Interviewer: The site on this cytidine deaminase, from a bacterium of the Terrabacteria group, mixes charged and greasy side chains along a helix and a nearby strand. How does a nanobody satisfy both kinds of chemistry at once?

The target sequence is: MNDGIFKKEWLTEVLEAQSRAYTPYSNFNVGALLITEDDEYIYGANIENAAYPASICAERTALVSAYANNKKKFKAIVIVTDAPGPASPCGVCRQVMKELCHDEMPVYLTSKTGEVIKRTVDDLLPLGFSGKDMD

The starting nanobody is: QVQLVESGGGLVQAGGTLKLSCAASGSISNINVMAWYRQAPGKQRELVASITSRGYTIYADSVKGRFTISKDNAENTLYLRMNSLKPEDTAVYYCKASVRRGILRRHYWGQGTQVTVSS

Structure prediction before any mutation:
Amino acid sequence: MNDGIFKKEWLTEVLEAQSRAYTPYSNFNVGALLITEDDEYIYGANIENAAYPASICAERTALVSAYANNKKKFKAIVIVTDAPGPASPCGVCRQVMKELCHDEMPVYLTSKTGEVIKRTVDDLLPLGFSGKDMD
Amino acid sequence: QVQLVESGGGLVQAGGTLKLSCAASGSISNINVMAWYRQAPGKQRELVASITSRGYTIYADSVKGRFTISKDNAENTLYLRMNSLKPEDTAVYYCKASVRRGILRRHYWGQGTQVTVSS
């Protein structure tokens, strides 16, 4: 049985995370809920910048804050957006997850109405760049 | 610390109504998410309803349209109004709070209140 099996309670937590977004330019809010191997929750939300390349996606805010606080082992991440259905992470966030998460880690794509689609990190970036490619 | 105390359970006939309360005390300003769970004998504890700090609500499919979660911030109290009760709603009902500690969210549970629905 895989750790990180989806729990309906995660929908409420990820919606709470989404409310922390800073999106003055797009008005498109994204929330992320990162679940550690000890079942602790870490919130993420997208933070936009007028220089658009400086914007940080919700998934990245959760993952980098986790690392900065010495939380480095995760069993799942849950993502919610303002889209009418589940939406996939952007390419930058897929690469960040590839770097910081194991390939089989569940990525749950959700909507505000409660739809859930399961992917893995590897599903979202197959054959992705890794530290092994730097040699 | 956060303490959660449930009340309002009891015995009710099918089709009846109950209102559960959960009083929160202690470091309540750090509460983010509150929820009601239930556990029937021999079954796993399951989410019934939850509410975000801004009032967005989620319900288990089995209770949608019959149960309403709400909170009173002035009294620091979470409620569950249960209408059209069925025997399968019989369970111990628990209040849960998701409480901020640094970047983490920790969980606090009440001790539960029994709801029994007779046919």

Designer: Every structure and change in binding here is computed, and none is measured. Numbering runs sequentially along each chain, without an antibody scheme. In the starting model, the binder's CDR1, CDR2 and framework cover the target's helical residues, including Lys8, Glu9, Thr12 and Glu16, while CDR3 reaches the strand from Glu40 to Tyr43. Each variant is compared with the running best, initially this design.

Interviewer: Does p.Tyr56Ser leave the binder's predicted affinity intact?

Designer: Yes, predicted affinity is essentially intact. In CDR2, Tyr56 rests against the target's Leu15 and hydrogen-bonds to the backbone of its Lys112. Serine keeps no lasting contact, which suggests that those interactions contribute little. The running best keeps tyrosine.

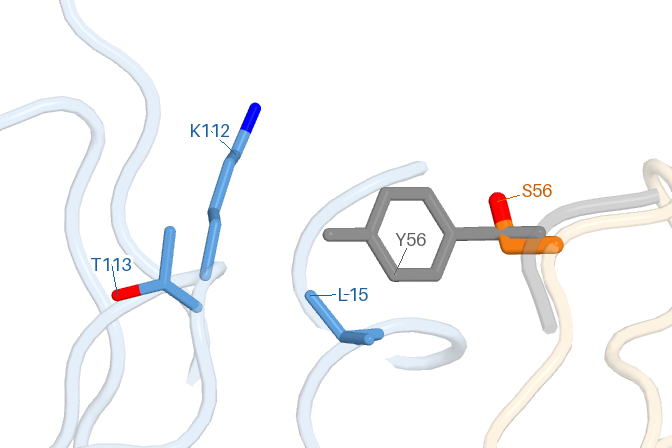
The binder's p.Tyr56Ser near the target's Leu15, Lys112 and Thr113, with the old side chain gray, the new one orange and target residues blue. Throughout, dashed lines are the polar contacts of just the one model drawn; only those that persist from model to model count as bonds in the text.

Interviewer: What verdict would you give p.Arg105Pro?

Designer: Very unfavourable; predicted binding falls sharply. Arg105 in CDR3 lies against the target's Tyr41 and Tyr43, close to the like-charged Arg20, and forms a backbone-to-backbone hydrogen bond with Tyr41. The proline variant has no reliable docked structure. Proline lacks an amide hydrogen and restricts the backbone, so it may spoil that pairing with the strand.

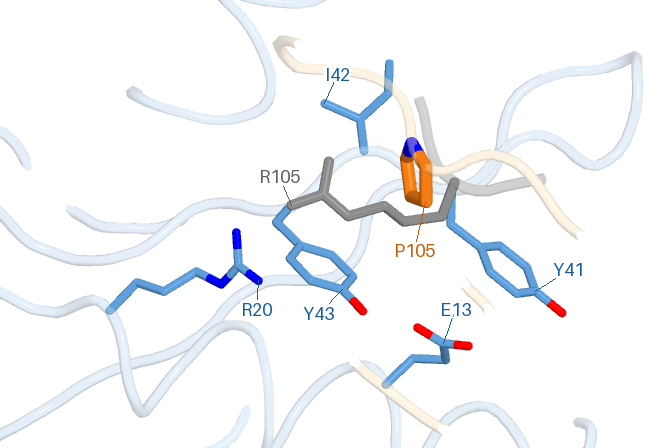
The substitution p.Arg105Pro beside the target's Arg20, Tyr41 and Tyr43.

Interviewer: Could p.Ile58Val weaken the interaction?

Designer: Unlikely; it should stay similar. Ile58 in CDR2 touches the target's Leu11, Thr12 and Leu15. The shorter valine keeps Thr12 and meets Lys8 in place of the leucines, apparently an even trade. Isoleucine stays.

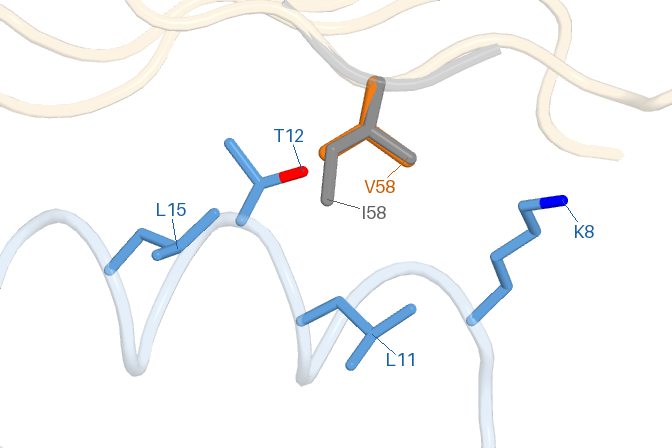
The substitution p.Ile58Val with the target's Lys8, Leu11, Thr12 and Leu15.

Interviewer: Would p.Tyr59Phe strengthen the binder's grip?

Designer: No, predicted binding stays roughly where it was. This CDR2 residue hydrogen-bonds to the target's Lys8 through its backbone, which phenylalanine does equally well. The hydroxyl seems dispensable, but removing it gains nothing, so tyrosine remains.

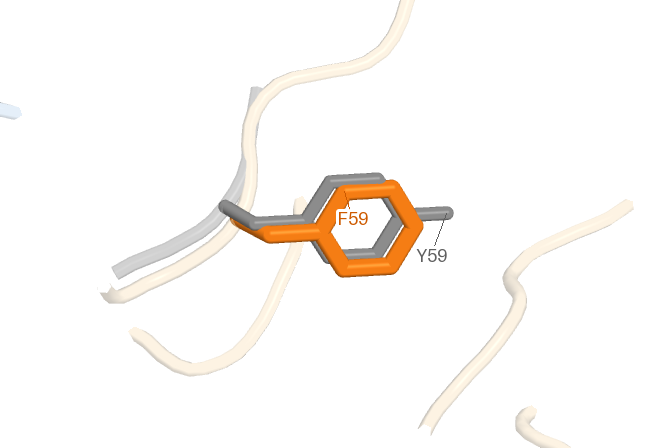
The substitution p.Tyr59Phe, with no target residue close enough to be drawn.

Interviewer: Is p.Ser53His a gain-of-affinity substitution?

Designer: No, it greatly reduces predicted affinity. Ser53 in CDR2 hydrogen-bonds to the target's Glu16 through both backbone and side chain. With histidine, the model cannot place the binder with confidence. A small hydroxyl probably fits against that carboxylate in a way that a ring cannot.

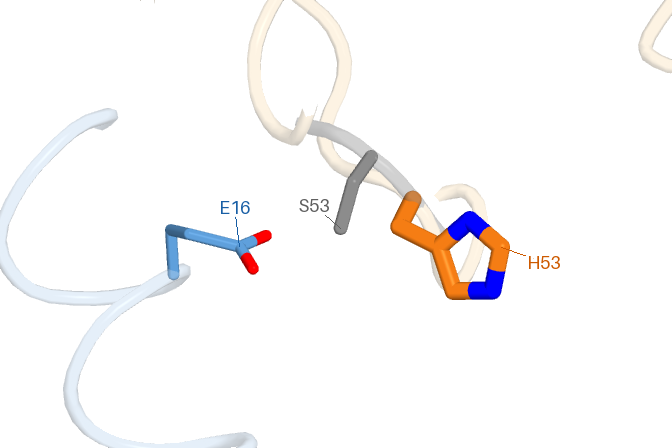
The substitution p.Ser53His next to the target's Glu16.

Interviewer: Explain how p.His107Ile changes binding.

Designer: It severely erodes predicted binding. His107 in CDR3 lies against the target's Tyr41, and the isoleucine variant yields no dependable complex. A flat, polar ring may suit that spot better than a branched hydrocarbon, though the contact alone hardly explains so large a loss.

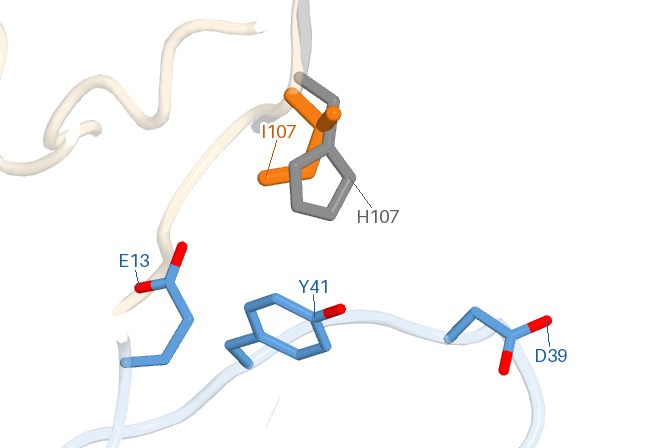
The substitution p.His107Ile with the target's Glu13, Asp39 and Tyr41.

Interviewer: Does predicted affinity survive p.Arg105Trp?

Designer: No, it drops steeply. Tryptophan removes the charge near the target's Arg20 and could in principle keep the backbone bond to Tyr41, yet no convincing binding mode emerges. I suspect that the rigid indole is too bulky beside Tyr41 and Tyr43, where arginine can bend.

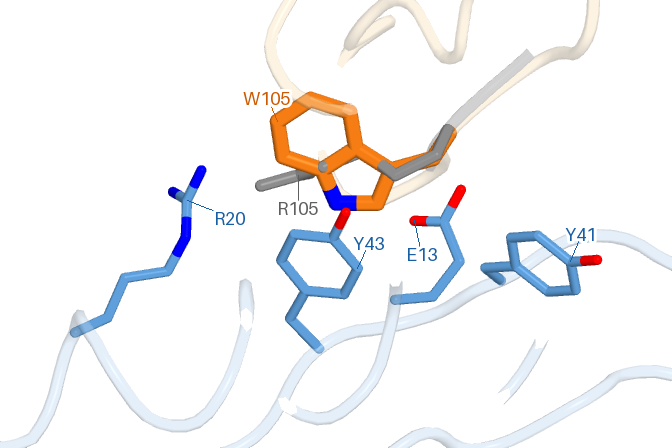
The substitution p.Arg105Trp among the target's Glu13, Arg20, Tyr41 and Tyr43.

Interviewer: How would you judge p.Ile58Asn together with p.Arg105Phe?

Designer: Very unfavourably; predicted binding goes far down, and the binder's placement becomes uncertain. Asparagine puts a polar amide where isoleucine met the target's Leu11 and Leu15, while phenylalanine brings another rigid ring to its tyrosines. Either could be responsible, and the running best is still the starting design.

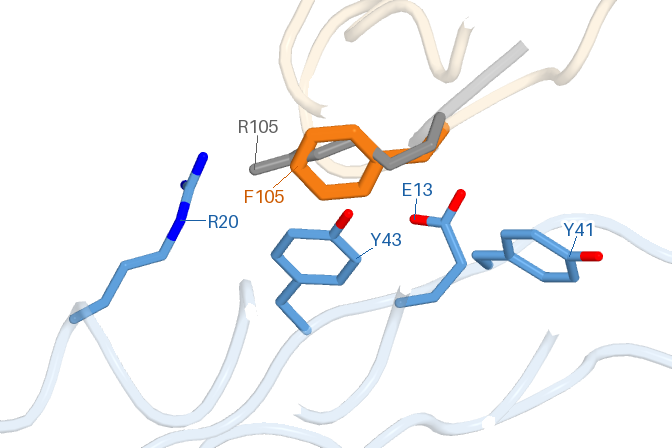
The p.Arg105Phe substitution of this pair, near the target's Arg20, Tyr41 and Tyr43.

Interviewer: Could p.Val33Phe with p.Ser50Gln weaken the interaction?

Designer: Yes, it likely weakens it a great deal. Val33 in CDR1 nestles against the target's Thr12, Glu13 and Glu16, and Ser50 in CDR2 hydrogen-bonds to Thr12. The variant gives no trustworthy structure of the complex. Both replacements are larger, so crowding against the helix is plausible, but I cannot divide the blame.

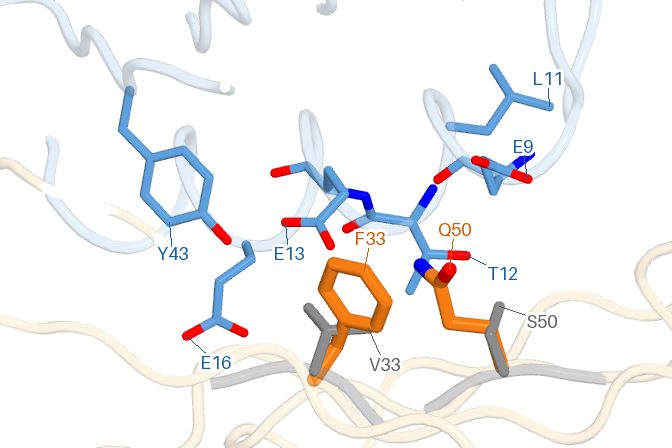
The substitutions p.Val33Phe and p.Ser50Gln, laid onto the earlier design's pose, near the target's Thr12, Glu13 and Glu16.

Interviewer: Would p.Ser50Thr with p.Arg105Val tighten the grip?

Designer: Yes, the pair strengthens predicted binding and becomes the running best. Thr50 preserves the hydrogen bond and contact with the target's Thr12. Val105 keeps the backbone bond to Tyr41 and the contacts with Tyr41 and Tyr43, without a positive charge beside Arg20. Valine is compact and suits strand geometry, which could explain the contrast with proline and the aromatics, although neither substitution is tested alone.

Elsewhere, the binder's Asn32 gains a hydrogen bond to Arg20, its Leu104 reaches Lys71, and its Thr52 leaves Glu16. The binder's Arg100 also now sits near the like-charged Arg20.

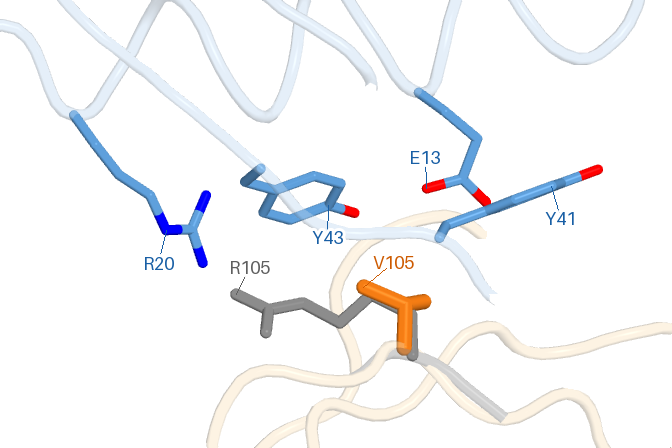
The p.Arg105Val substitution of this pair, with the target's Arg20, Tyr41 and Tyr43.

Interviewer: Does p.Asn32Phe bring a gain in affinity?

Designer: No, it reduces predicted affinity. In CDR1, phenylalanine still touches the target's Glu16 and Arg20 but cannot make asparagine's hydrogen bond to Arg20. The binder's Val33 also loses Thr12, and although its Tyr56 picks up Leu15 and the Lys112 backbone, the balance is negative. This charged spot seems to prefer a polar partner, so Asn32 stays.

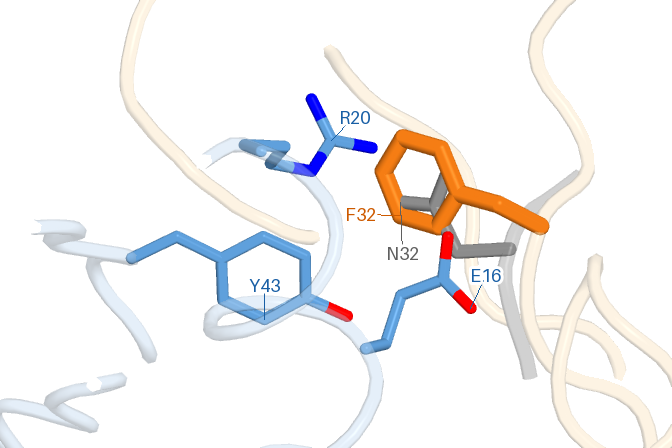
The substitution p.Asn32Phe with the target's Glu16, Arg20 and Tyr43.

Interviewer: Briefly, what does p.Arg100Leu do to binding?

Designer: It boosts predicted binding. Arg100 in CDR3 holds a positive charge close to the target's Arg20, whereas leucine settles against Tyr43. The likely benefit is that a repulsion gives way to a hydrophobic contact. The binder's Tyr56 also gains contact with Leu15. Leu100 joins Thr50 and Val105 in the running best.

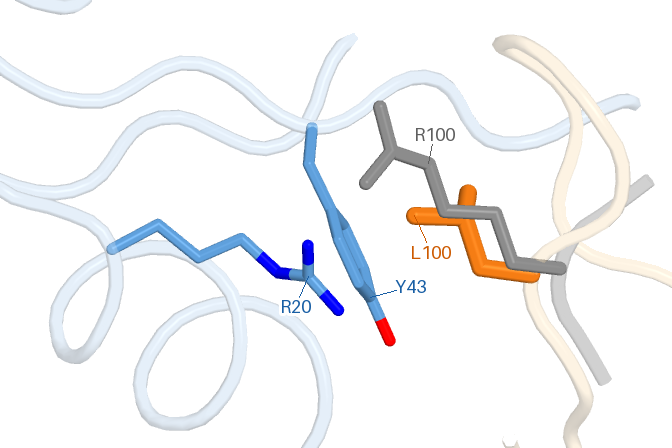
The substitution p.Arg100Leu beside the target's Arg20 and Tyr43.

Interviewer: Does p.Val33His leave affinity intact?

Designer: No, predicted affinity drops. Histidine keeps the target's Glu13 and Glu16 but loses Thr12. The binder's Thr50 and Thr52 also lose their respective hydrogen bond and contact with Thr12, and its framework Asp61 loses a salt bridge to Lys8. A larger residue here seems to unseat the binder along the helix, consistent with the earlier variant containing phenylalanine. Valine stays.

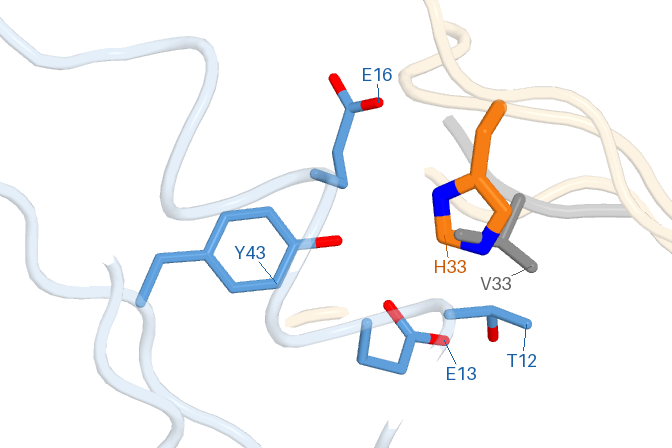
The substitution p.Val33His against the target's Thr12, Glu13 and Glu16.

Interviewer: What is your verdict on p.Ser53Leu plus p.Ile58Met?

Designer: Unfavourable; predicted binding goes down. Leu53 only grazes the target's Glu16, forfeiting serine's hydrogen bonds. Met58 touches Leu11 alone, where isoleucine in the running best also meets Lys8 and Thr12, and the binder's Thr50 loses its bond to Thr12. Both positions give up contacts, so either may contribute, and neither change is kept.

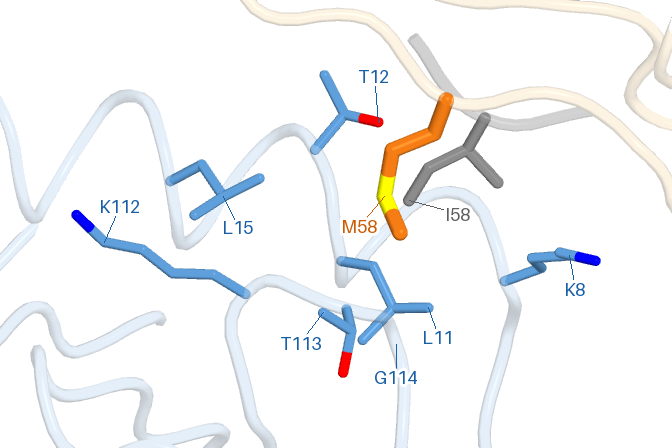
The p.Ile58Met substitution of this pair, with the target's Lys8, Leu11, Thr12 and Leu15.

Interviewer: Might p.Tyr56Glu weaken the interaction?

Designer: Unlikely; it should strengthen it, and this variant becomes the running best. Glutamate touches the target's Leu15 as tyrosine does. The binder's Arg54 gains a hydrogen bond to the Leu15 backbone, while coming near the like-charged Lys112. Glutamate may offset those positive charges, though no salt bridge appears. That would fit the indifferent result with uncharged serine in the starting design.

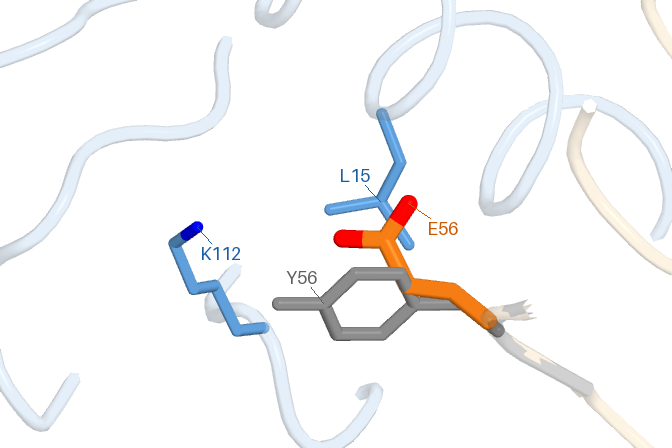
The substitution p.Tyr56Glu near the target's Leu15 and Lys112.

Interviewer: Would p.Ser53Asp with p.Arg54Tyr strengthen the grip?

Designer: No, the pair greatly weakens the predicted grip and is not kept. Tyr54 retains the bond to the target's Leu15 backbone and the contact with Ser19, adds packing against Leu15, and removes the charge near Lys112. Asp53, however, scarcely reaches Glu16, losing serine's hydrogen bonds and offering an acid to an acid. I suspect position 53, since every variant replacing that serine fares worse, but this pair cannot establish it.

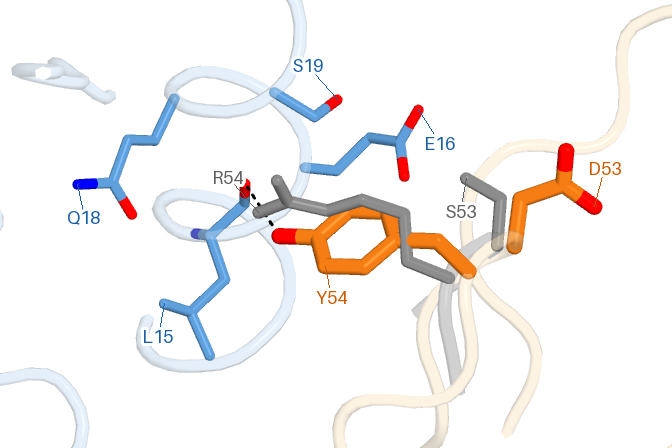
The substitutions p.Ser53Asp and p.Arg54Tyr with the target's Leu15, Glu16, Gln18 and Ser19.

Interviewer: Is p.Thr52Leu a gain-of-affinity substitution?

Designer: No, it lowers predicted affinity. In CDR2, Thr52 rests on the target's Thr12, while leucine contacts Leu15 instead. The binder's Val33 loses Thr12 too, Thr50 loses its hydrogen bond there, and Arg54 loses its bond to the Leu15 backbone. The longer side chain apparently buys a greasy contact at its neighbours' expense, so threonine stays.

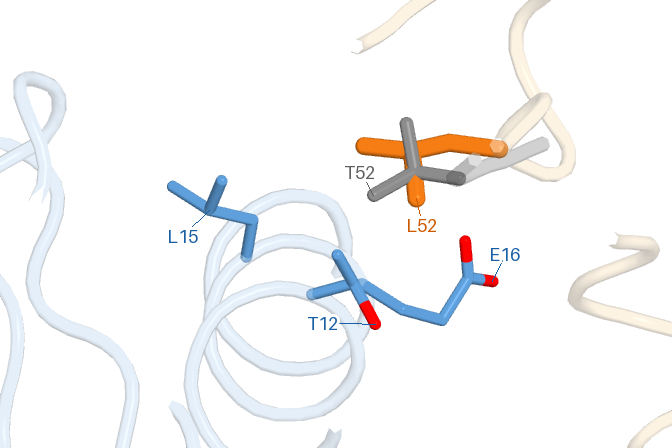
The substitution p.Thr52Leu with the target's Thr12, Leu15 and Glu16.

Interviewer: Which design comes out best overall?

Designer: The one carrying p.Ser50Thr, p.Tyr56Glu, p.Arg100Leu and p.Arg105Val. It is predicted to bind far better than the start, with a confidently modelled interface.

Its sequence is: QVQLVESGGGLVQAGGTLKLSCAASGSISNINVMAWYRQAPGKQRELVATITSRGETIYADSVKGRFTISKDNAENTLYLRMNSLKPEDTAVYYCKASVLRGILVRHYWGQGTQVTVSS

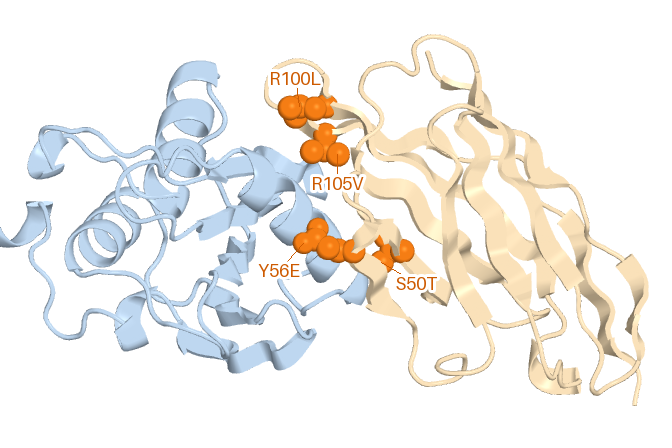
The whole final complex, with the target pale blue, the binder pale orange and the side chains that differ from the start as orange spheres.

Interviewer: So what does this target want from a binder?

Designer: Along the helix, the predictions favour small side chains: Val33, Thr50 and Thr52 around the target's Thr12, and Ser53 hydrogen-bonding to Glu16. They favour polar Asn32 facing Arg20, a branched hydrophobic residue at 58, and glutamate at 56 near Lys112. The binder's Asp61 and Lys96 form salt bridges with Lys8 and Glu9, though neither is varied here.

Along the strand, they favour compact, uncharged Val105 with its backbone paired to the target's Tyr41, Leu100 against Tyr43, and His107 against Tyr41. The binder's Ile103 and Leu104, also untested, cover Ile42. The things to avoid, in these models, are positive charge near the target's Arg20, proline or large rings at binder position 105, and bulkier replacements for the small residues that meet Thr12 and Glu16.